Interviewer: The target is a BON domain-containing protein from Cupriavidus.

Target sequence: MMQTEIQASTWTSPDEEDELLRERIGTCIAEACGGDMPDGVAVHVVDRQVTITGRVEDSDLSRRIAQAAATPPGILGVTNLLVTRVPSQAQGS

Starting minibinder sequence: SRIRRERILREIVKLVLQAKPLQEKYGGLYNEGKINPDDPTPAGKTYRFKQMVRKTAEALEKSPDEGEKALRELREFARKNLGLN

Structure prediction before any mutation:
Amino acid sequence: MMQTEIQASTWTSPDEEDELLRERIGTCIAEACGGDMPDGVAVHVVDRQVTITGRVEDSDLSRRIAQAAATPPGILGVTNLLVTRVPSQAQGS
Amino acid sequence: SRIRRERILREIVKLVLQAKPLQEKYGGLYNEGKINPDDPTPAGKTYRFKQMVRKTAEALEKSPDEGEKALRELREFARKNLGLN
């Protein structure tokens, strides 16, 4: 079977661990969201600090993504900056 | 180019980490069924910060030059409106 050079494009110094961590986080989010990363969600990892940006349907999905992002070991923090697309549902008042 | 992009992303994350206490205090509930994101309170400004971080990340994906320009705008907003550096 083919061996894939996951890090062959450049020799990134200690930031390679952040790239691997980002990939693991992406897998955890996809699994929590039905198998695929939701459109418009981006994950950034720097020095084991995770930042999640993007737009999602509602706060329940946003919370689920942030919880999933905290799953892999080695994360020092998660900052959830997702914006919800929840329409102005204030009509319920 | 990759090195420039990573440097700019690191600067974005520095601001995000400075804003983390504000995000934890104000960031979760403001926009979930609320109407006015232009609210000048800390909650409204925290919402605007989230939007600007997203826009900066998107600009960086297009090019390092666009990312750097957007980062300067994000820094200025954060300094003026959130008291961050």

The structures and binding effects discussed here, however plausible, are predictions rather than measurements.

Does the binder mutation L17F give the target a stronger partner than the starting design?

Designer: No, a far weaker one is predicted. Binder L17, in helix 1, rests against target Q49, and with phenylalanine there the binder has no reliable placement. The rigid ring may not fit where leucine does. The starting design remains the current lead.

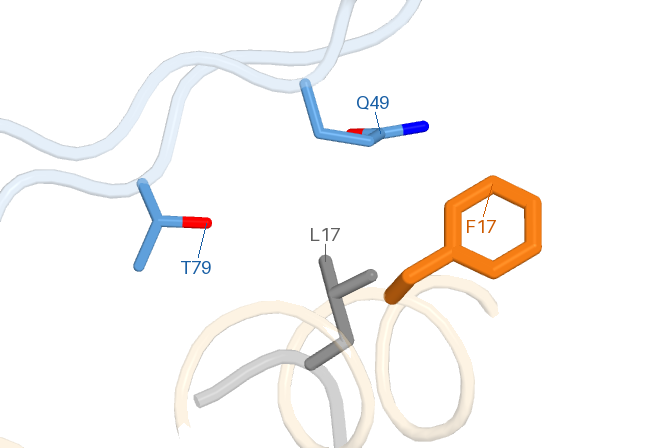
L17F near target Q49 and T79, with the old side chain gray, the new one orange and target residues blue. In every panel, a dashed line is a polar contact in that particular model; only those that persist from model to model count as bonds in the text.

Interviewer: Should K20R go into the affinity-maturation round?

Designer: No, it is expected to undermine binding severely. Binder K20, in helix 1, only grazes target G77, V78 and T79, yet arginine leaves no convincing bound arrangement. Such light contacts explain little, though the broader charged tip may be hard to accommodate. Lysine stays.

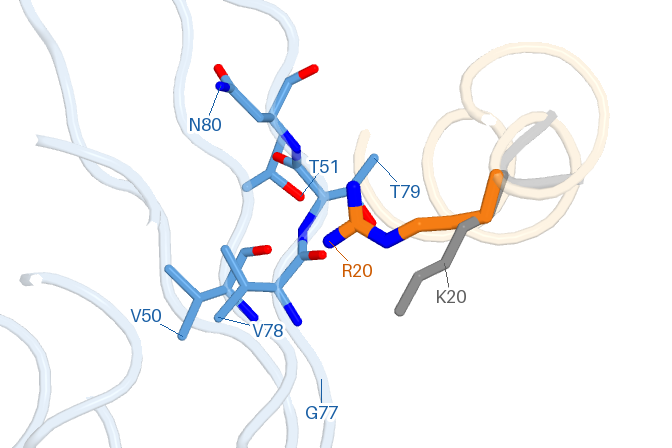
K20R laid onto the earlier design's pose, near target G77, V78 and T79.

Interviewer: How would you classify the effect of Q23V+I35V on affinity: enhancing, neutral or detrimental?

Designer: Strongly enhancing, by prediction. Binder position 23, in helix 1, lies against target L81 before and after, and nonpolar valine plausibly suits that leucine better than glutamine does. Binder loop position 35 makes no lasting target contact with either side chain. The mutations come together, so neither can take the credit alone. This candidate becomes the current lead.

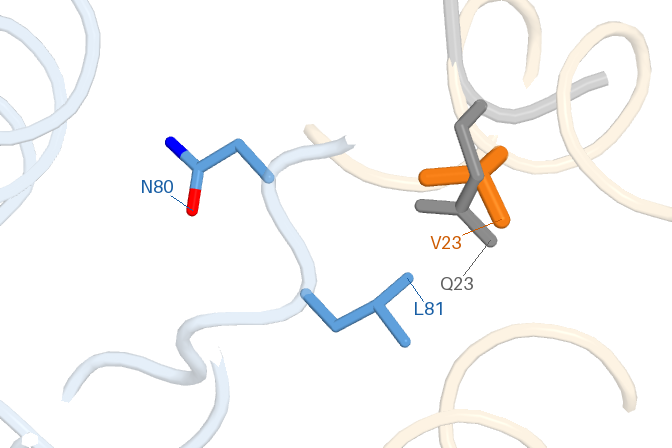
Q23V beside target N80 and L81.

Interviewer: If K20L+K50I were made, would binding suffer?

Designer: Yes, predicted binding suffers badly. In the current lead, binder K20 hydrogen-bonds to the backbone of target V78 and leans on T79. Binder K50, in helix 2, lies across target L81 and V83 and hydrogen-bonds to the backbone of target L82. Neither replacement side chain can donate a hydrogen bond, which may be why no dependable complex emerges. Both lysines stay.

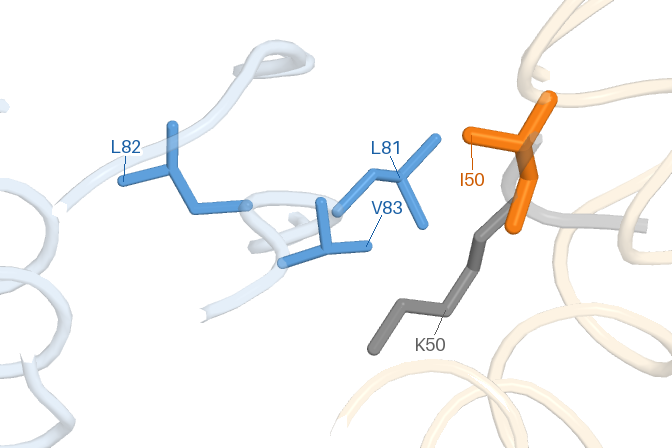
K50I beside target L81, L82 and V83.

Interviewer: Does E6D+Y47V favor binding or disfavor it?

Designer: It disfavors it in the prediction. At binder position 6, in helix 1, aspartate still puts negative charge near target D15. In helix 2, binder Y47 touches target V83, but valine loses that contact. The binder also shifts, separating its L9 from target H44 and its R54 from target R55. Lost packing with no relief from repulsion could explain the decline. Neither mutation is kept.

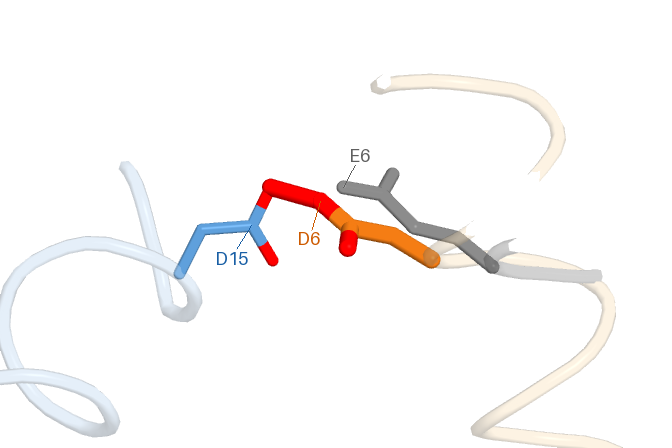
E6D beside target D15.

Interviewer: For R54M, which way does binding move, if at all?

Designer: Neither way appreciably, as computed. Methionine keeps this helix 2 position against target G54 and R55 and removes a positive charge beside the latter. However, the binder shifts, bringing its N31 against target P87 and its K55 near target R55. One repulsion may simply replace another. The current lead is unchanged.

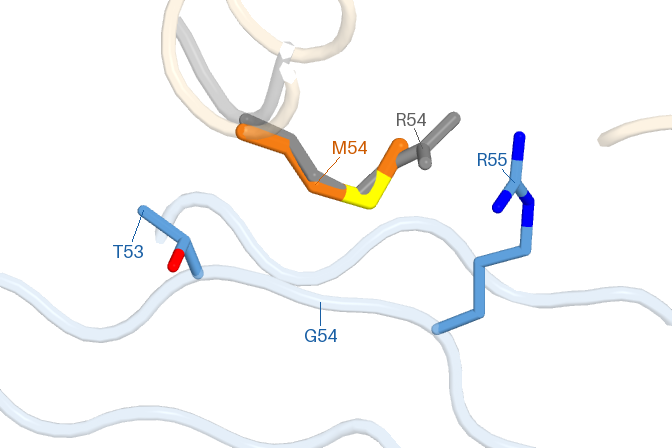
R54M beside target T53, G54 and R55.

Interviewer: Could you tell me whether Y30I makes a stronger partner than the current lead?

Designer: It makes a roughly equivalent one, by prediction. Binder Y30 sits in a loop without steady target contact, and isoleucine only brushes target V83 and T84. Neither seems to contribute much, and the mutation is not carried forward.

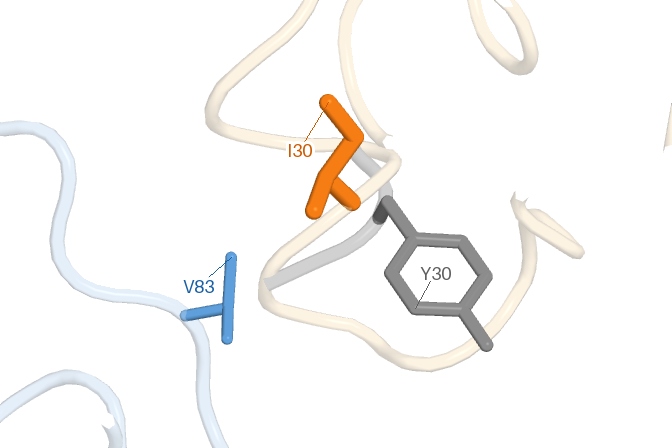
Y30I near target V83.

Interviewer: Does V16Y belong in the affinity-maturation round?

Designer: No, it sharply undermines modelled binding. Binder V16, in helix 1, nestles among target T51, T79 and L81. With tyrosine, the binder finds no trustworthy position on the target, suggesting that this space is too tight for a large ring. Valine stays.

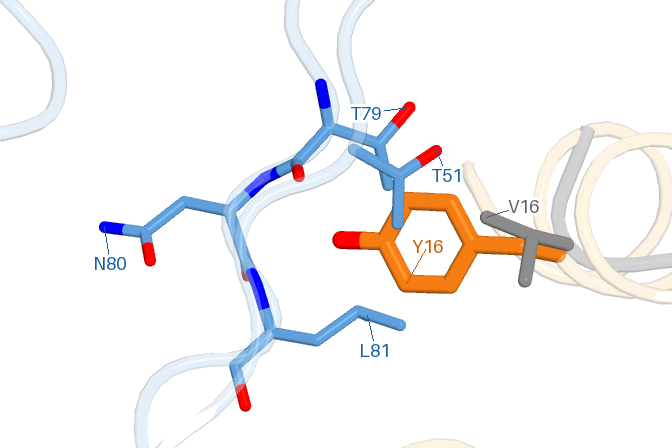
V16Y laid onto the earlier design's pose, near target T51, T79 and L81.

Interviewer: On the current lead, which carries Q23V+I35V, is K20R enhancing, neutral or detrimental?

Designer: Strongly detrimental to predicted affinity here too. Arginine keeps the contact with target T79 but loses lysine's hydrogen bond to the V78 backbone. Elsewhere, binder E6 comes against target D15, and binder R54 trades target R55 for T53. Positive charge alone appears insufficient; lysine's length and compact tip probably matter. The candidate is set aside.

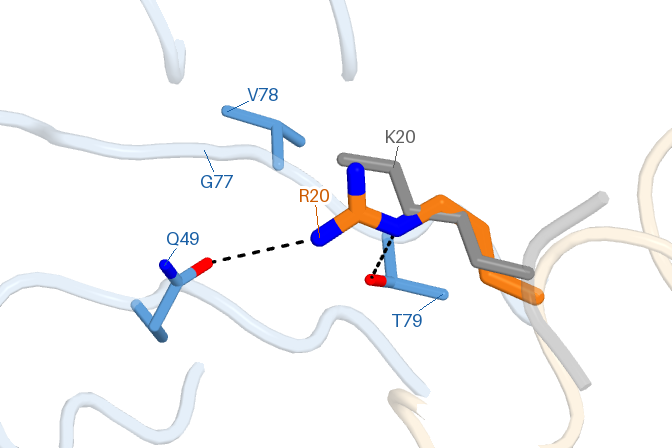
K20R beside target Q49, G77, V78 and T79.

Interviewer: Would binding suffer with R2I+K50L?

Designer: Yes, a large loss is predicted, with no credible docked arrangement. Binder R2, in helix 1, has no stable target contact in the current lead, whereas binder K50 covers target L81 and V83 and bonds to the backbone between them. Leucine cannot supply that bond, making K50L the likelier cause, although the pair does not isolate it. Neither is kept.

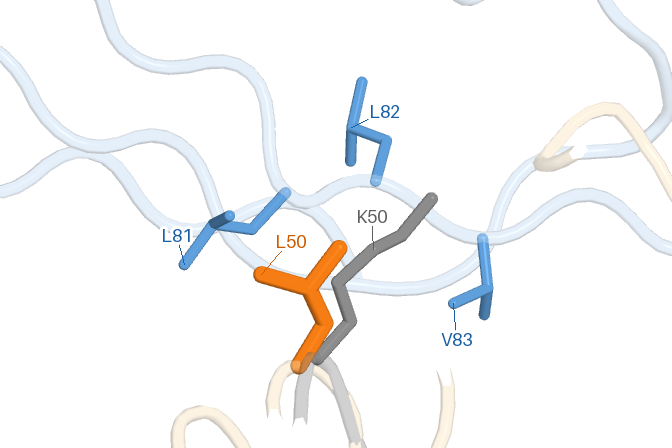
K50L laid onto the earlier design's pose, near target L81, L82 and V83.

Interviewer: Is binding favored or disfavored by L9R+R10Q?

Designer: Heavily disfavored, as modelled. In helix 1, binder L9 sits against target H44 and V46, while binder R10 touches V46 and forms salt bridges with target D15 and D47. The candidate docks differently, with its R9 against target T53 and its Q10 just skimming target H44. Giving up both a nonpolar contact and charge pairing probably unseats the helix. The current lead stands.

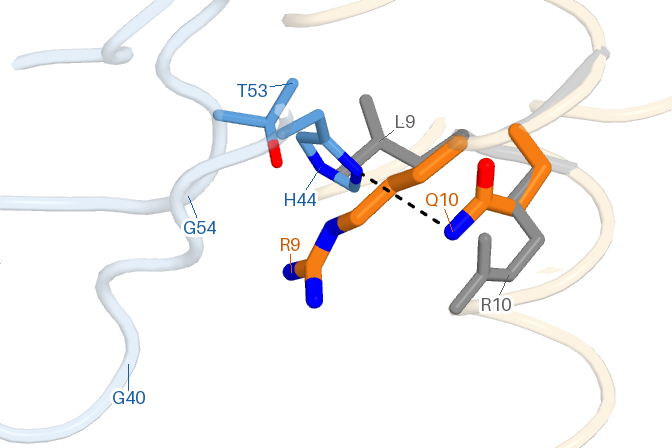
L9R+R10Q, with the old binder laid onto the new pose, near target H44, T53 and G54.

Interviewer: What is the direction of any change in binding with V53A?

Designer: Steeply downward, in the prediction. Binder V53, in helix 2, presses against target L81, which alanine hardly reaches. Trimming the side chain likely leaves a gap in the nonpolar packing around that leucine. Valine is retained.

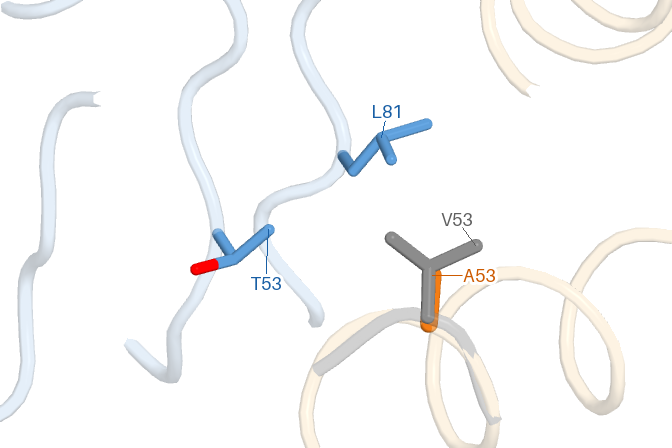
V53A beside target T53 and L81.

Interviewer: Does E6R give the target a stronger partner than the current lead?

Designer: Yes, a stronger partner is predicted. Binder E6 holds a negative charge near target D15. Arginine instead forms salt bridges with target D15, D18 and D47, and rests against D15 and V46. Reversing the charge appears to turn repulsion from this acidic patch into attraction. E6R joins Q23V+I35V in the current lead.

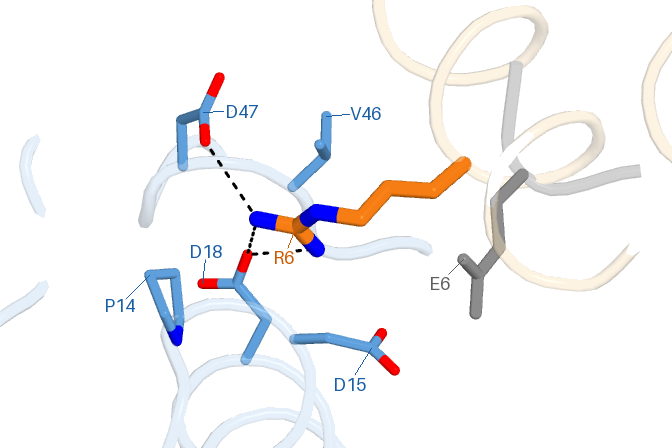
E6R among target D15, D18, V46 and D47.

Interviewer: Should K50Y be included in affinity maturation?

Designer: No, it is expected to weaken binding greatly. Tyrosine still touches target L81, but loses lysine's contact with target V83 and its hydrogen bond to the target L82 backbone. Binder V23 also parts from target L81, and binder Y47 from target V83. The ring apparently fails to reproduce lysine's geometry and disturbs the surrounding packing. Lysine stays.

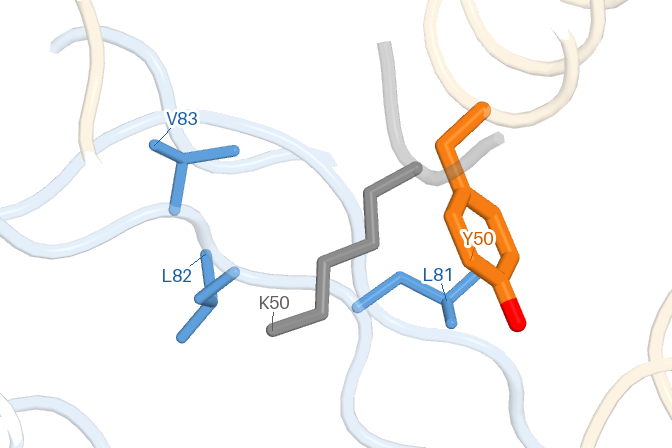
K50Y beside target L81, L82 and V83.

Interviewer: Would you call L29F enhancing, neutral or detrimental?

Designer: Neutral for computed affinity. Binder L29, in a loop, has no persistent target contact, while phenylalanine reaches target S59 and T84. A ring against these small polar residues may offer little, so added contact need not mean added affinity. The mutation is left out.

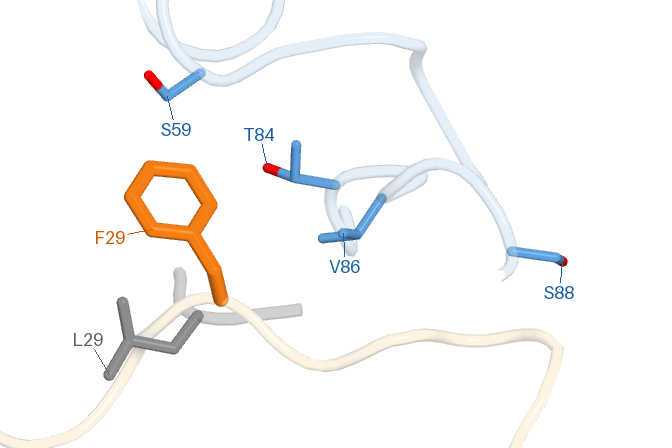
L29F near target S59, T84, V86 and S88.

Interviewer: If V16N+K50W were introduced, would binding suffer?

Designer: Yes, severely, according to the prediction, and the binder's placement becomes uncertain. Asparagine puts a polar amide where binder V16 meets target T79 and L81. Tryptophan puts a bulky ring where binder K50 crosses target L81 and V83 to bond with the backbone. Either could be damaging, and their effects cannot be separated. Neither is adopted.

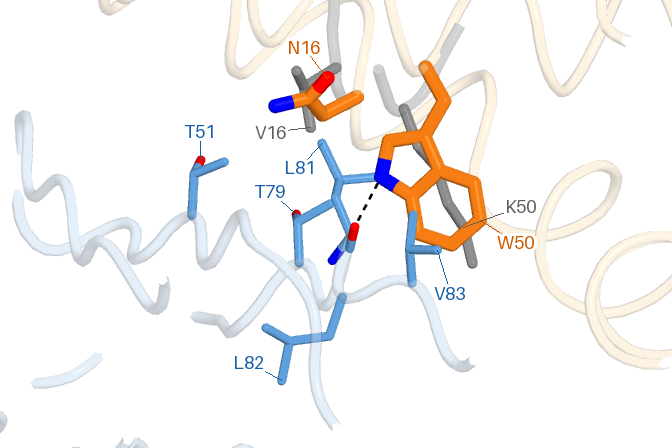
V16N+K50W near target T51, T79, L81, L82 and V83.

Interviewer: Does V16T+L82F favor binding or disfavor it?

Designer: Neither, the prediction suggests. Threonine at binder position 16 keeps the contact with target L81 and exchanges target T79 for T51, to which it also hydrogen-bonds. Its shape resembles valine's, and its hydroxyl finds a partner, which may explain the tolerance. The binder's own position 82, in helix 3, makes no regular target contact either way. The current lead is retained.

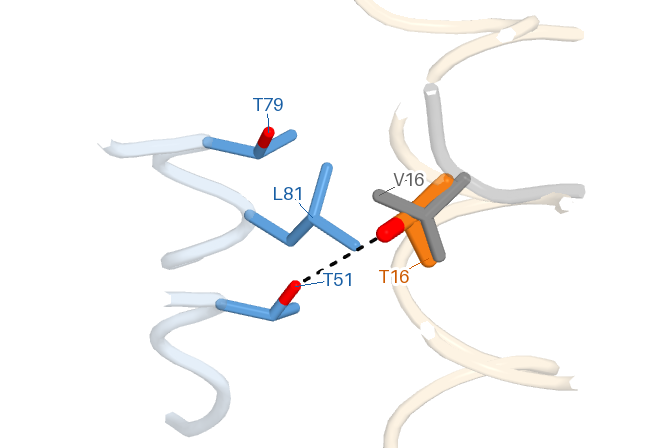
V16T beside target T51, T79 and L81.

Interviewer: With V53L, does binding go up, go down or stay level?

Designer: Modelled binding goes far down. Leucine maintains the contact with target L81 and adds target T53, while binder N31 meets target R85 and binder E32 meets target R55. Those gains do not explain the loss. Since alanine also fares poorly, the site may need valine's particular size and branching. The mutation is dropped.

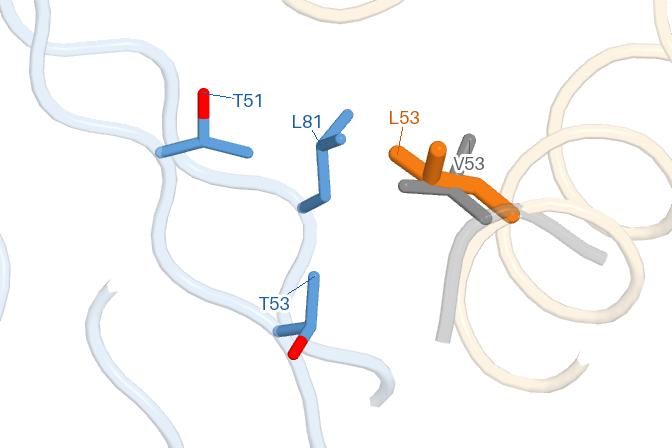
V53L beside target T51, T53 and L81.

Interviewer: Which candidate comes out best overall?

Designer: The one carrying E6R+Q23V+I35V. It is predicted to bind far better than the starting design, and its interface is modelled with confidence.

Its sequence: SRIRRRRILREIVKLVLQAKPLVEKYGGLYNEGKVNPDDPTPAGKTYRFKQMVRKTAEALEKSPDEGEKALRELREFARKNLGLN

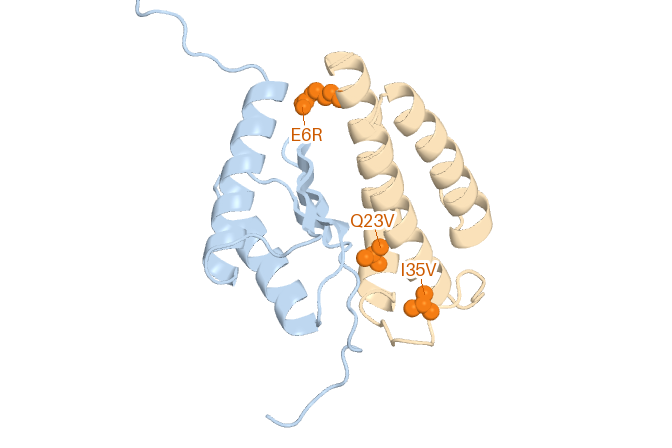
The whole final complex, with the target pale blue, the binder pale orange and the side chains changed by E6R+Q23V+I35V as orange spheres.

Interviewer: What does this target want from a binder?

Designer: The predictions favor a close, largely nonpolar fit around target L81, supplied by binder valines at 16, 23 and 53. Position 16 appears to tolerate threonine, while 53 prefers valine to both alanine and leucine. The support for V23 comes only in combination with V35.

They also favor lysines at binder positions 20 and 50, whose slender chains lie along the target and whose tips bond to its backbone at V78 and L82. Facing the target's acidic D15, D18 and D47, they favor positive charge, particularly binder R6, accompanied by R2 and R10. Binder L9 and V13 cover target V46, binder L17 meets target Q49, and binder Y47 reaches target V83.

The predictions argue against replacing either lysine, even with arginine at 20, against aromatic rings at binder positions 16 and 17, and against an acidic side chain at 6. Extra contacts from binder loop positions 29 and 30 bring no clear predicted gain, so the emphasis falls on fitting target L81, preserving the backbone hydrogen bonds and complementing the acidic patch.